Side-chain substitutions in a nanobody against holo-[acyl-carrier-protein] synthase

The nanobody covered a mostly helical surface near the N-terminus of a betaproteobacterial holo-[acyl-carrier-protein] synthase, where aromatic and aliphatic side chains lay among charged ones. All structures and binding outcomes reported here were computed, and none came from an experiment.

Target sequence: MIVGIGVDVIAVARIERVWWRSGQRFARHILSDEELAQFLGQNNPARWLAKRWAAKEAFAKAVGTGMRAPLKWHAITVGHDAHGRPVLGFSPMVRAWLHRRGVAECHLSITDERELACAFVVLEAGEEPVHVA

Starting nanobody: QVQLQESGGGLVQPGGSLTLSCAASGYTEDIDLMGWFRQAPGKENEGVAAILLDDDRTTYADSVKGRFTISRDNAKDTVYLRMNSLKPEDTAIYYCASIFRDREKPKPKQYWGQGTQVTVSS

The predicted pose of the binder on its target:
Amino acid sequence: MIVGIGVDVIAVARIERVWWRSGQRFARHILSDEELAQFLGQNNPARWLAKRWAAKEAFAKAVGTGMRAPLKWHAITVGHDAHGRPVLGFSPMVRAWLHRRGVAECHLSITDERELACAFVVLEAGEEPVHVA
Amino acid sequence: QVQLQESGGGLVQPGGSLTLSCAASGYTEDIDLMGWFRQAPGKENEGVAAILLDDDRTTYADSVKGRFTISRDNAKDTVYLRMNSLKPEDTAIYYCASIFRDREKPKPKQYWGQGTQVTVSS
Repeated sequence: MIVGIGVDVIAVARIERVWWRSGQRFARHILSDEELAQFLGQNNPARWLAKRWAAKEAFAKAVGTGMRAPLKWHAITVGHDAHGRPVLGFSPMVRAWLHRRGVAECHLSITDERELACAFVVLEAGEEPVHVA
Repeated sequence: QVQLQESGGGLVQPGGSLTLSCAASGYTEDIDLMGWFRQAPGKENEGVAAILLDDDRTTYADSVKGRFTISRDNAKDTVYLRMNSLKPEDTAIYYCASIFRDREKPKPKQYWGQGTQVTVSS
């Protein structure tokens, strides 16, 4: 059962201006430790950051609380599976919080085109208990 | 011209240790952050560790946490990666990477070294 959806679109140039102005202070605000470690190997920092921004905003919209405690930008990780598809990861605190809210799975899709990054998140509940007739 | 020079790679047995170093030279800007990423044959770049040079905060990929330690020289031109408990899956080319900022020119500049090979094989 779908229990939330969210989408976000962000101009890469907006992220680029913040990245140019603030440098690692901006990056450490929005990136988890794992993502910060990955960041140095990226050819296009602004685009890479924009995709993570869009993913985390889309997630916050899907949950419906916005980016408020216990949600923090750096408590959410955008990683990739063995096929290179983006996946969401969470700190232990956020993972437990999502479980208490009935969220069993989080699905993520990210795309970028020229000057935009877009992300889409779907949240699913676990299967409903089967009512034994 | 900015130059990052890695050294310290080599062949080591599983369970062994190596320390990589990266010396930065030829820069006129402030270093914002430095660190390491690696590339194994047929795989994408994997970030390994980074150090933020304003407060020396360190970060690590989950795959190396507890085994690897990033640090820097007091002279602040060199960062190190101490790698303990090495595994065959750590075999890769390790690249030093850095980002420089000039407060008078807002665009950060990003540089990578040529890489140093680490091979973990029994």

Residues were numbered sequentially along each chain, not by an antibody scheme. Each step modified the current lead, initially the starting nanobody, and was compared with it.

Step 1. Glycine in place of Asp54, arginine in place of Ile99 and methionine in place of Lys107 were together predicted to be strongly deleterious. No reliable binding arrangement emerged. The original residues had contacted the target's Gln24 and Arg28 (Asp54), its hydrophobic Trp19, Phe39 and Leu40 (Ile99), and its Trp20 (Lys107). A charge in that hydrophobic patch was one plausible cause, but it was not isolated.

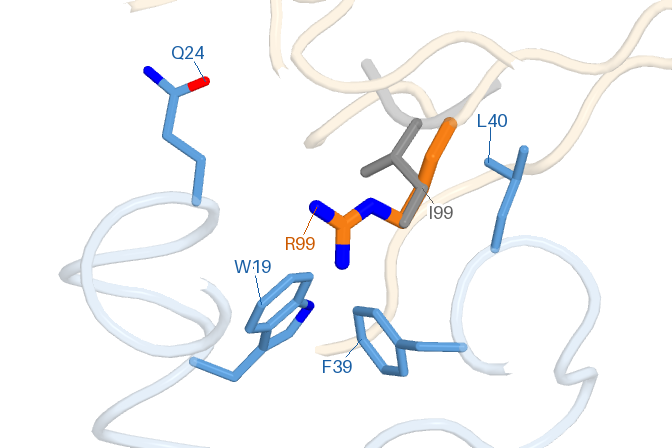
Arginine in place of Ile99 near target Trp19, Phe39 and Leu40, with the old side chain gray, the new one orange and target residues blue. Here and below, any dashes link polar atoms that lie close in one sampled model; the discussion ignores those that don't recur across predictions.

Step 2. Glutamate in place of Asp32, in CDR1, was predicted to be neutral. Both acids lay against the target's Gln24 and hydrogen-bonded to its backbone, so the extra length apparently added little. Asp32 was retained.

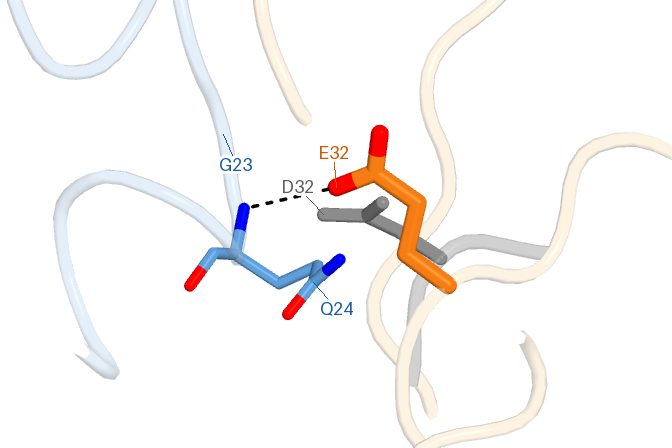
Glutamate in place of Asp32, with target Gly23 and Gln24.

Step 3. Leucine in place of Asp54, in CDR2, was predicted to diminish binding and was dropped. Leucine kept a hydrogen bond to the target's Gln24 through its own backbone, but could not reproduce the aspartate's salt bridge with Arg28. That loss probably mattered, although CDR3 also lost contacts with the target's Trp20.

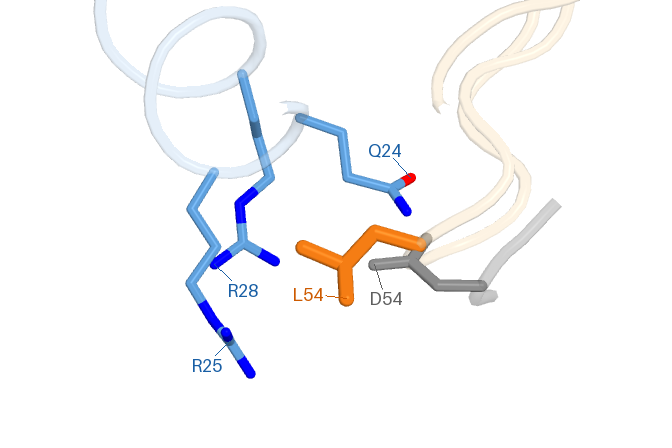
Leucine in place of Asp54, with target Gln24, Arg25 and Arg28.

Step 4. Glycine in place of Pro106, in CDR3, gave a predicted gain and entered the current lead. Either residue only grazed the target's Trp20, so direct contacts did not explain the result. A more flexible loop may have settled better, as the nanobody's Arg101 now reached the target's Ser22.

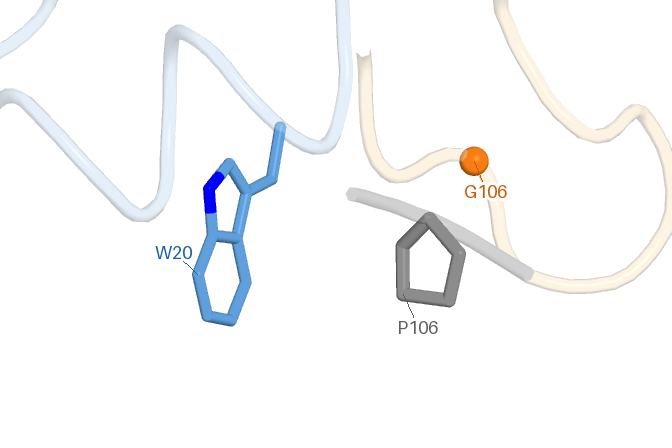
Glycine in place of Pro106, with target Trp20.

Step 5. Tyrosine in place of Arg57, in CDR2, was predicted to boost binding and was carried forward. Arginine had formed a salt bridge with the target's Asp33, but sat close to the similarly charged Arg28. Tyrosine rested against both and hydrogen-bonded to Asp33, which suggested that an uncharged polar ring suited this mixed-charge site.

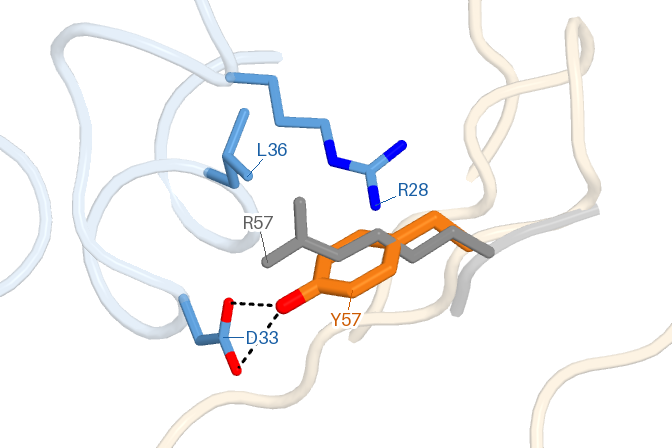
Tyrosine in place of Arg57, with target Arg28, Asp33 and Leu36.

Step 6. With arginine in place of Gln110, in CDR3, the nanobody was expected to be a weaker binder. Arginine preserved contact with the target's Pro45 and a hydrogen bond to the Gln42 backbone, and added one to the Asn43 backbone. The nanobody's Arg101 lost touch with target Ser22, but the contacts offered no clear explanation. Gln110 stayed.

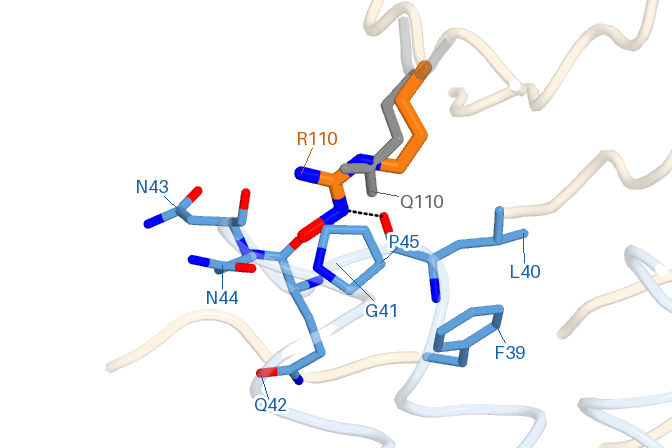
Arginine in place of Gln110, with the target segment from Phe39 to Pro45.

Step 7. Arginine in place of Tyr57, phenylalanine in place of Arg101 and leucine in place of Pro108 ranked about level with the current lead and were not adopted. Phe101 traded hydrogen bonds to the target backbone at Trp20 and Arg21 for packing against Glu16, Trp19 and Trp20. Leu108 reached the target's Pro45 and Ala46, while Arg57 again faced the positive Arg28. Gains and losses may have cancelled.

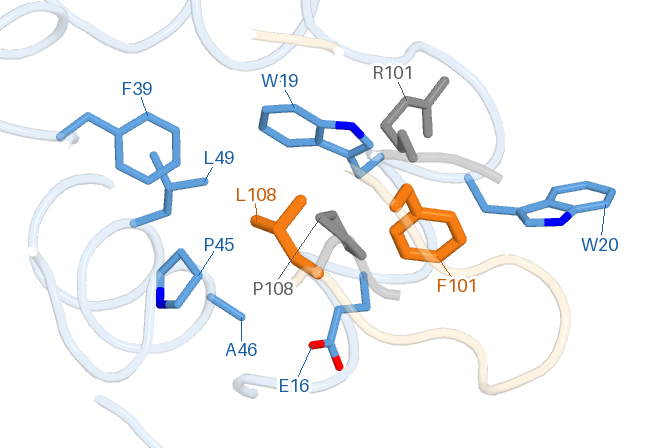
Phenylalanine in place of Arg101 and leucine in place of Pro108, with the old binder laid onto the new pose, near target Glu16, Trp19, Trp20 and Pro45.

Step 8. Serine in place of Asp32, tryptophan in place of Tyr57 and alanine in place of Ile99 produced a large predicted loss. The complex could not be modelled with confidence. The changes affected hydrogen bonds to the target's Gln24 and Asp33 and the cover over Trp19, Phe39 and Leu40, and their effects could not be separated.

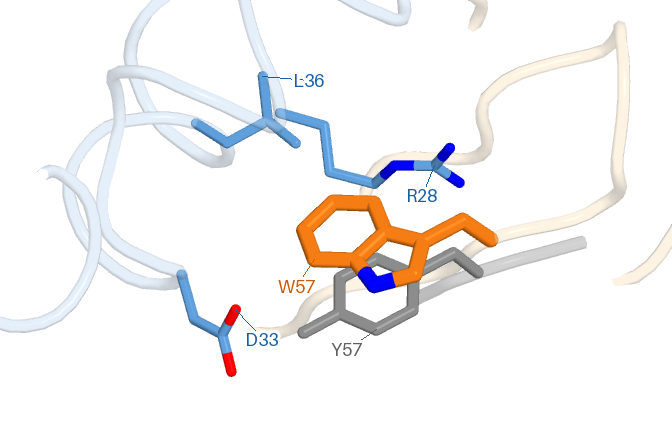
Tryptophan in place of Tyr57, with target Arg28, Asp33 and Leu36.

Step 9. Tyrosine in place of Ala97, at the base of CDR3, ranked far worse. Alanine had sat against the target's Leu40, and tyrosine touched Gly41 as well. However, the nanobody's Asp32 and Leu33 lost contacts with target Gln24, suggesting that the bulky ring shifted the binder. Ala97 was kept.

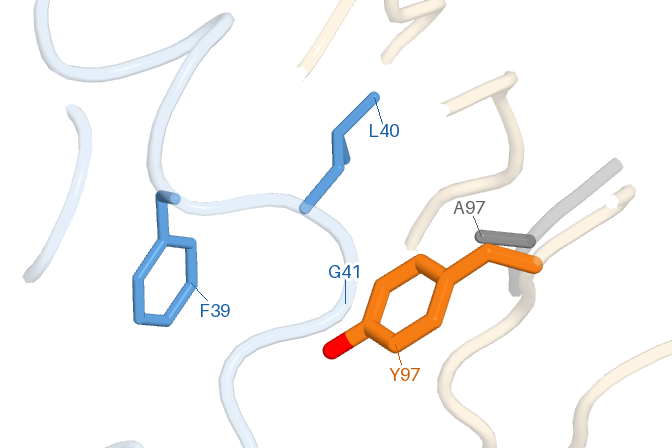
Tyrosine in place of Ala97, with target Phe39, Leu40 and Gly41.

Step 10. Leucine in place of Asp54, now alongside Tyr57 and Gly106, was predicted to be neutral and was not retained. It gave up a hydrogen bond to the target's Gln24 and gained contact with Arg25. In this background Asp54 had no salt bridge with target Arg28 to lose, which may explain the difference from step 3.

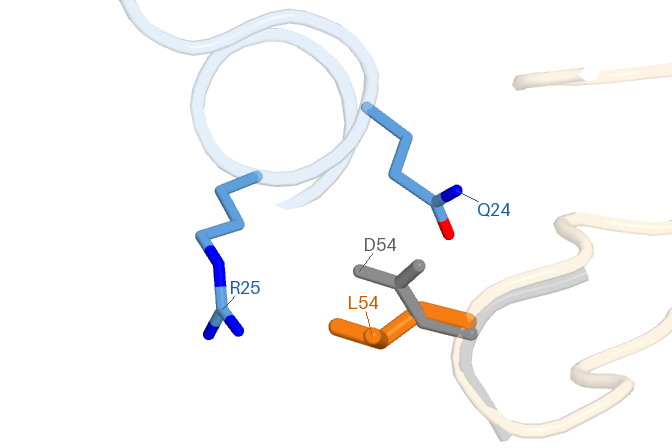
Leucine in place of Asp54, with target Gln24 and Arg25.

Step 11. Tyrosine in place of Leu52, in CDR2, left predicted binding essentially unchanged. The ring maintained contact with the target's Gln24 and Arg28 and extended to Leu36, hydrogen-bonding to its backbone. Losses elsewhere, including the contact between the nanobody's Ile99 and target Phe39, may have offset this. Leu52 remained.

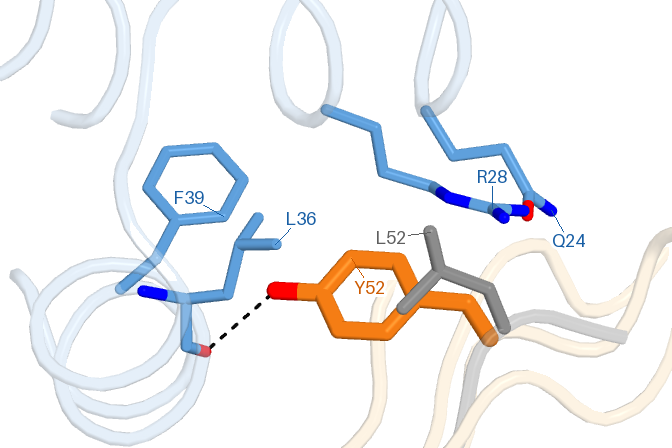
Tyrosine in place of Leu52, with target Gln24, Arg28, Leu36 and Phe39.

Step 12. A variant with isoleucine in place of Leu52, asparagine in place of Thr59 and leucine in place of Ile99 was expected to be a much weaker binder. Despite the modest chemical changes, no dependable complex was obtained. Thr59 had contacted the target's Asp33, Leu36 and Ala37, and the other two residues had also packed against the target. Side-chain shape may therefore have mattered, though at which position was unresolved.

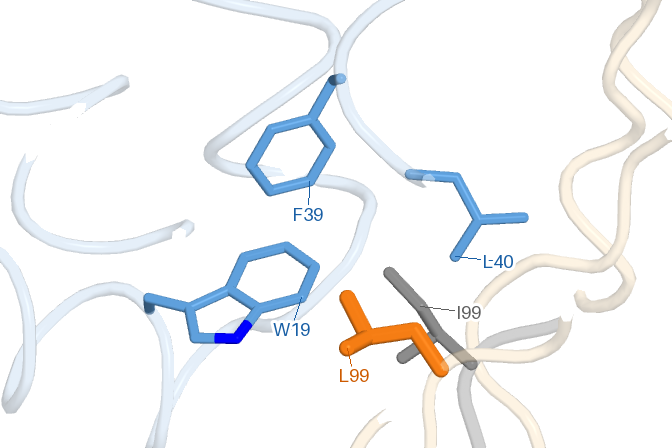
Leucine in place of Ile99, with target Trp19, Phe39 and Leu40.

Step 13. Glutamate in place of Leu52, threonine in place of Pro108 and methionine in place of Gln110 were jointly predicted to diminish binding sharply. Glu52 gained a salt bridge with the target's Arg28, but Thr108 lost Trp20 and Met110 lost the hydrogen bond to the Gln42 backbone. The nanobody's Asp32 and Asp54 also lost hydrogen bonds to target Gln24. The new charge pair apparently could not compensate.

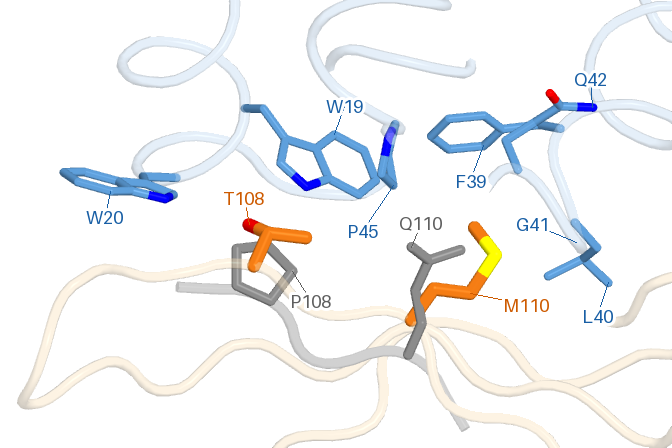
Methionine in place of Gln110 and threonine in place of Pro108, near target Trp19, Trp20, Leu40, Gln42 and Pro45.

Step 14. Aspartate in place of Pro108 was predicted to be deleterious and was discarded. Like proline, it lay against the target's Trp19 and Trp20, and it added a hydrogen bond to Trp19. It also brought a negative charge close to the target's Glu16, and the repulsion probably outweighed that bond.

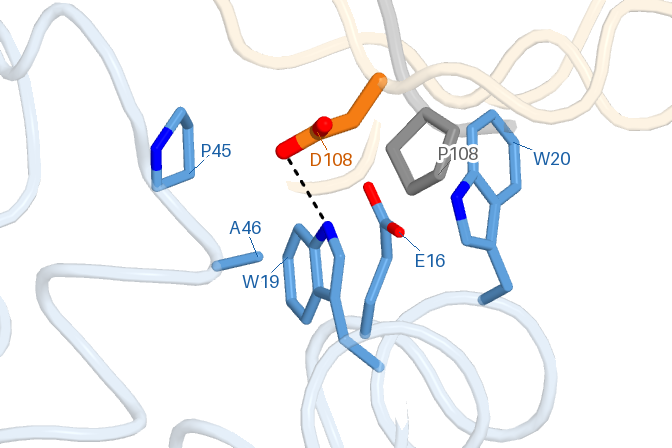
Aspartate in place of Pro108, with target Glu16, Trp19, Trp20, Pro45 and Ala46.

Step 15. Glutamate in place of Asp32, leucine in place of Asp54 and arginine in place of Gln110 were together predicted to be beneficial, and all entered the current lead. Glu32 kept the hydrogen bonds to the target's Gln24 while reaching Trp19 and Gly23, and Leu54 met Arg25. Arg110 lay along target residues Leu40 to Gln42, hydrogen-bonding to their backbone and to Asn43. None had helped alone in earlier steps, so the gain seemed to depend on their context.

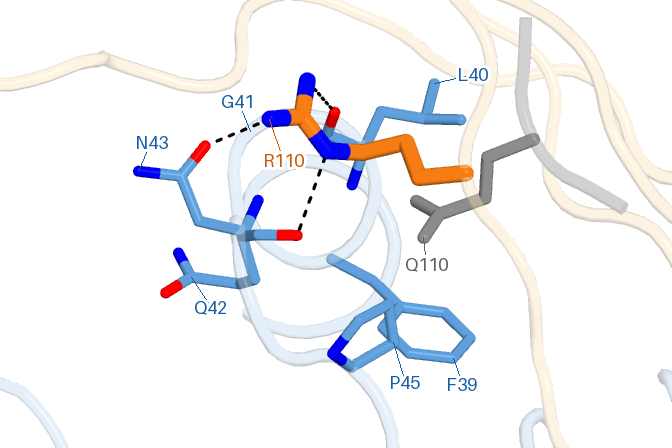
Arginine in place of Gln110, with target Phe39 to Asn43 and Pro45.

Step 16. Alanine in place of Tyr57 resulted in a large predicted loss, and tyrosine was kept. The methyl group scarcely reached the target's Arg28, and both the packing and the hydrogen bond with Asp33 disappeared. This suggested that tyrosine contributed through its own contacts, beyond removing the original positive charge.

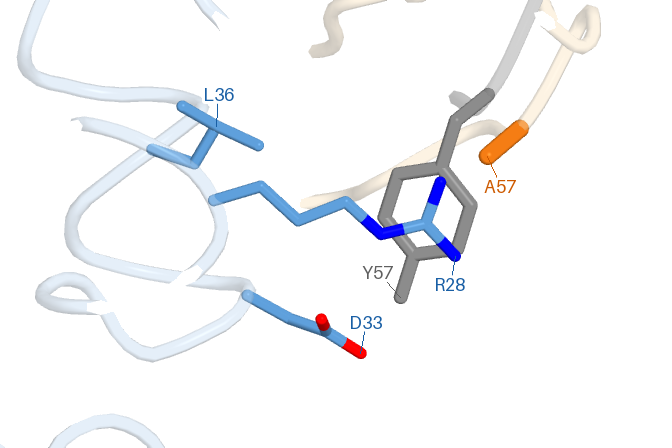
Alanine in place of Tyr57, with target Arg28, Asp33 and Leu36.

The best design overall came from step 15 and carried Glu32, Leu54, Tyr57, Gly106 and Arg110. It was expected to be a much stronger binder than the starting nanobody, and its interface was modelled with confidence.

Final nanobody: QVQLQESGGGLVQPGGSLTLSCAASGYTEDIELMGWFRQAPGKENEGVAAILLLDDYTTYADSVKGRFTISRDNAKDTVYLRMNSLKPEDTAIYYCASIFRDREKGKPKRYWGQGTQVTVSS

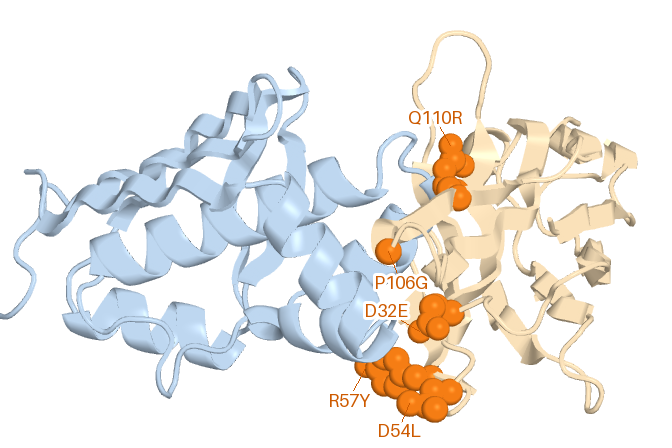
The whole final complex, with the target pale blue, the nanobody pale orange and side chains that differ from the start as orange spheres.

The predictions favored hydrophobic cover for the target's Trp19, Phe39 and Leu40, supplied by the nanobody's Leu33, Ile99 and Pro108, with a small residue at position 97. Every variant that replaced Ile99 ranked far worse, although each carried other substitutions. At the target's Arg28 and Asp33, they favored tyrosine at binder position 57, with Asp55 providing a salt bridge to Arg28. Target Gln24 was best served by an acidic hydrogen-bonding residue at binder position 32, with leucine or tyrosine beside it at 52. Glycine was preferred to proline at binder position 106, whereas Leu54 and Arg110 were favored only in combination with Glu32.

The changes to avoid, according to the predictions, were a bulky ring at binder position 97, truncation at 57, an acid at 108 near the target's Glu16, and removal of Asp54 while it was paired with the target's Arg28.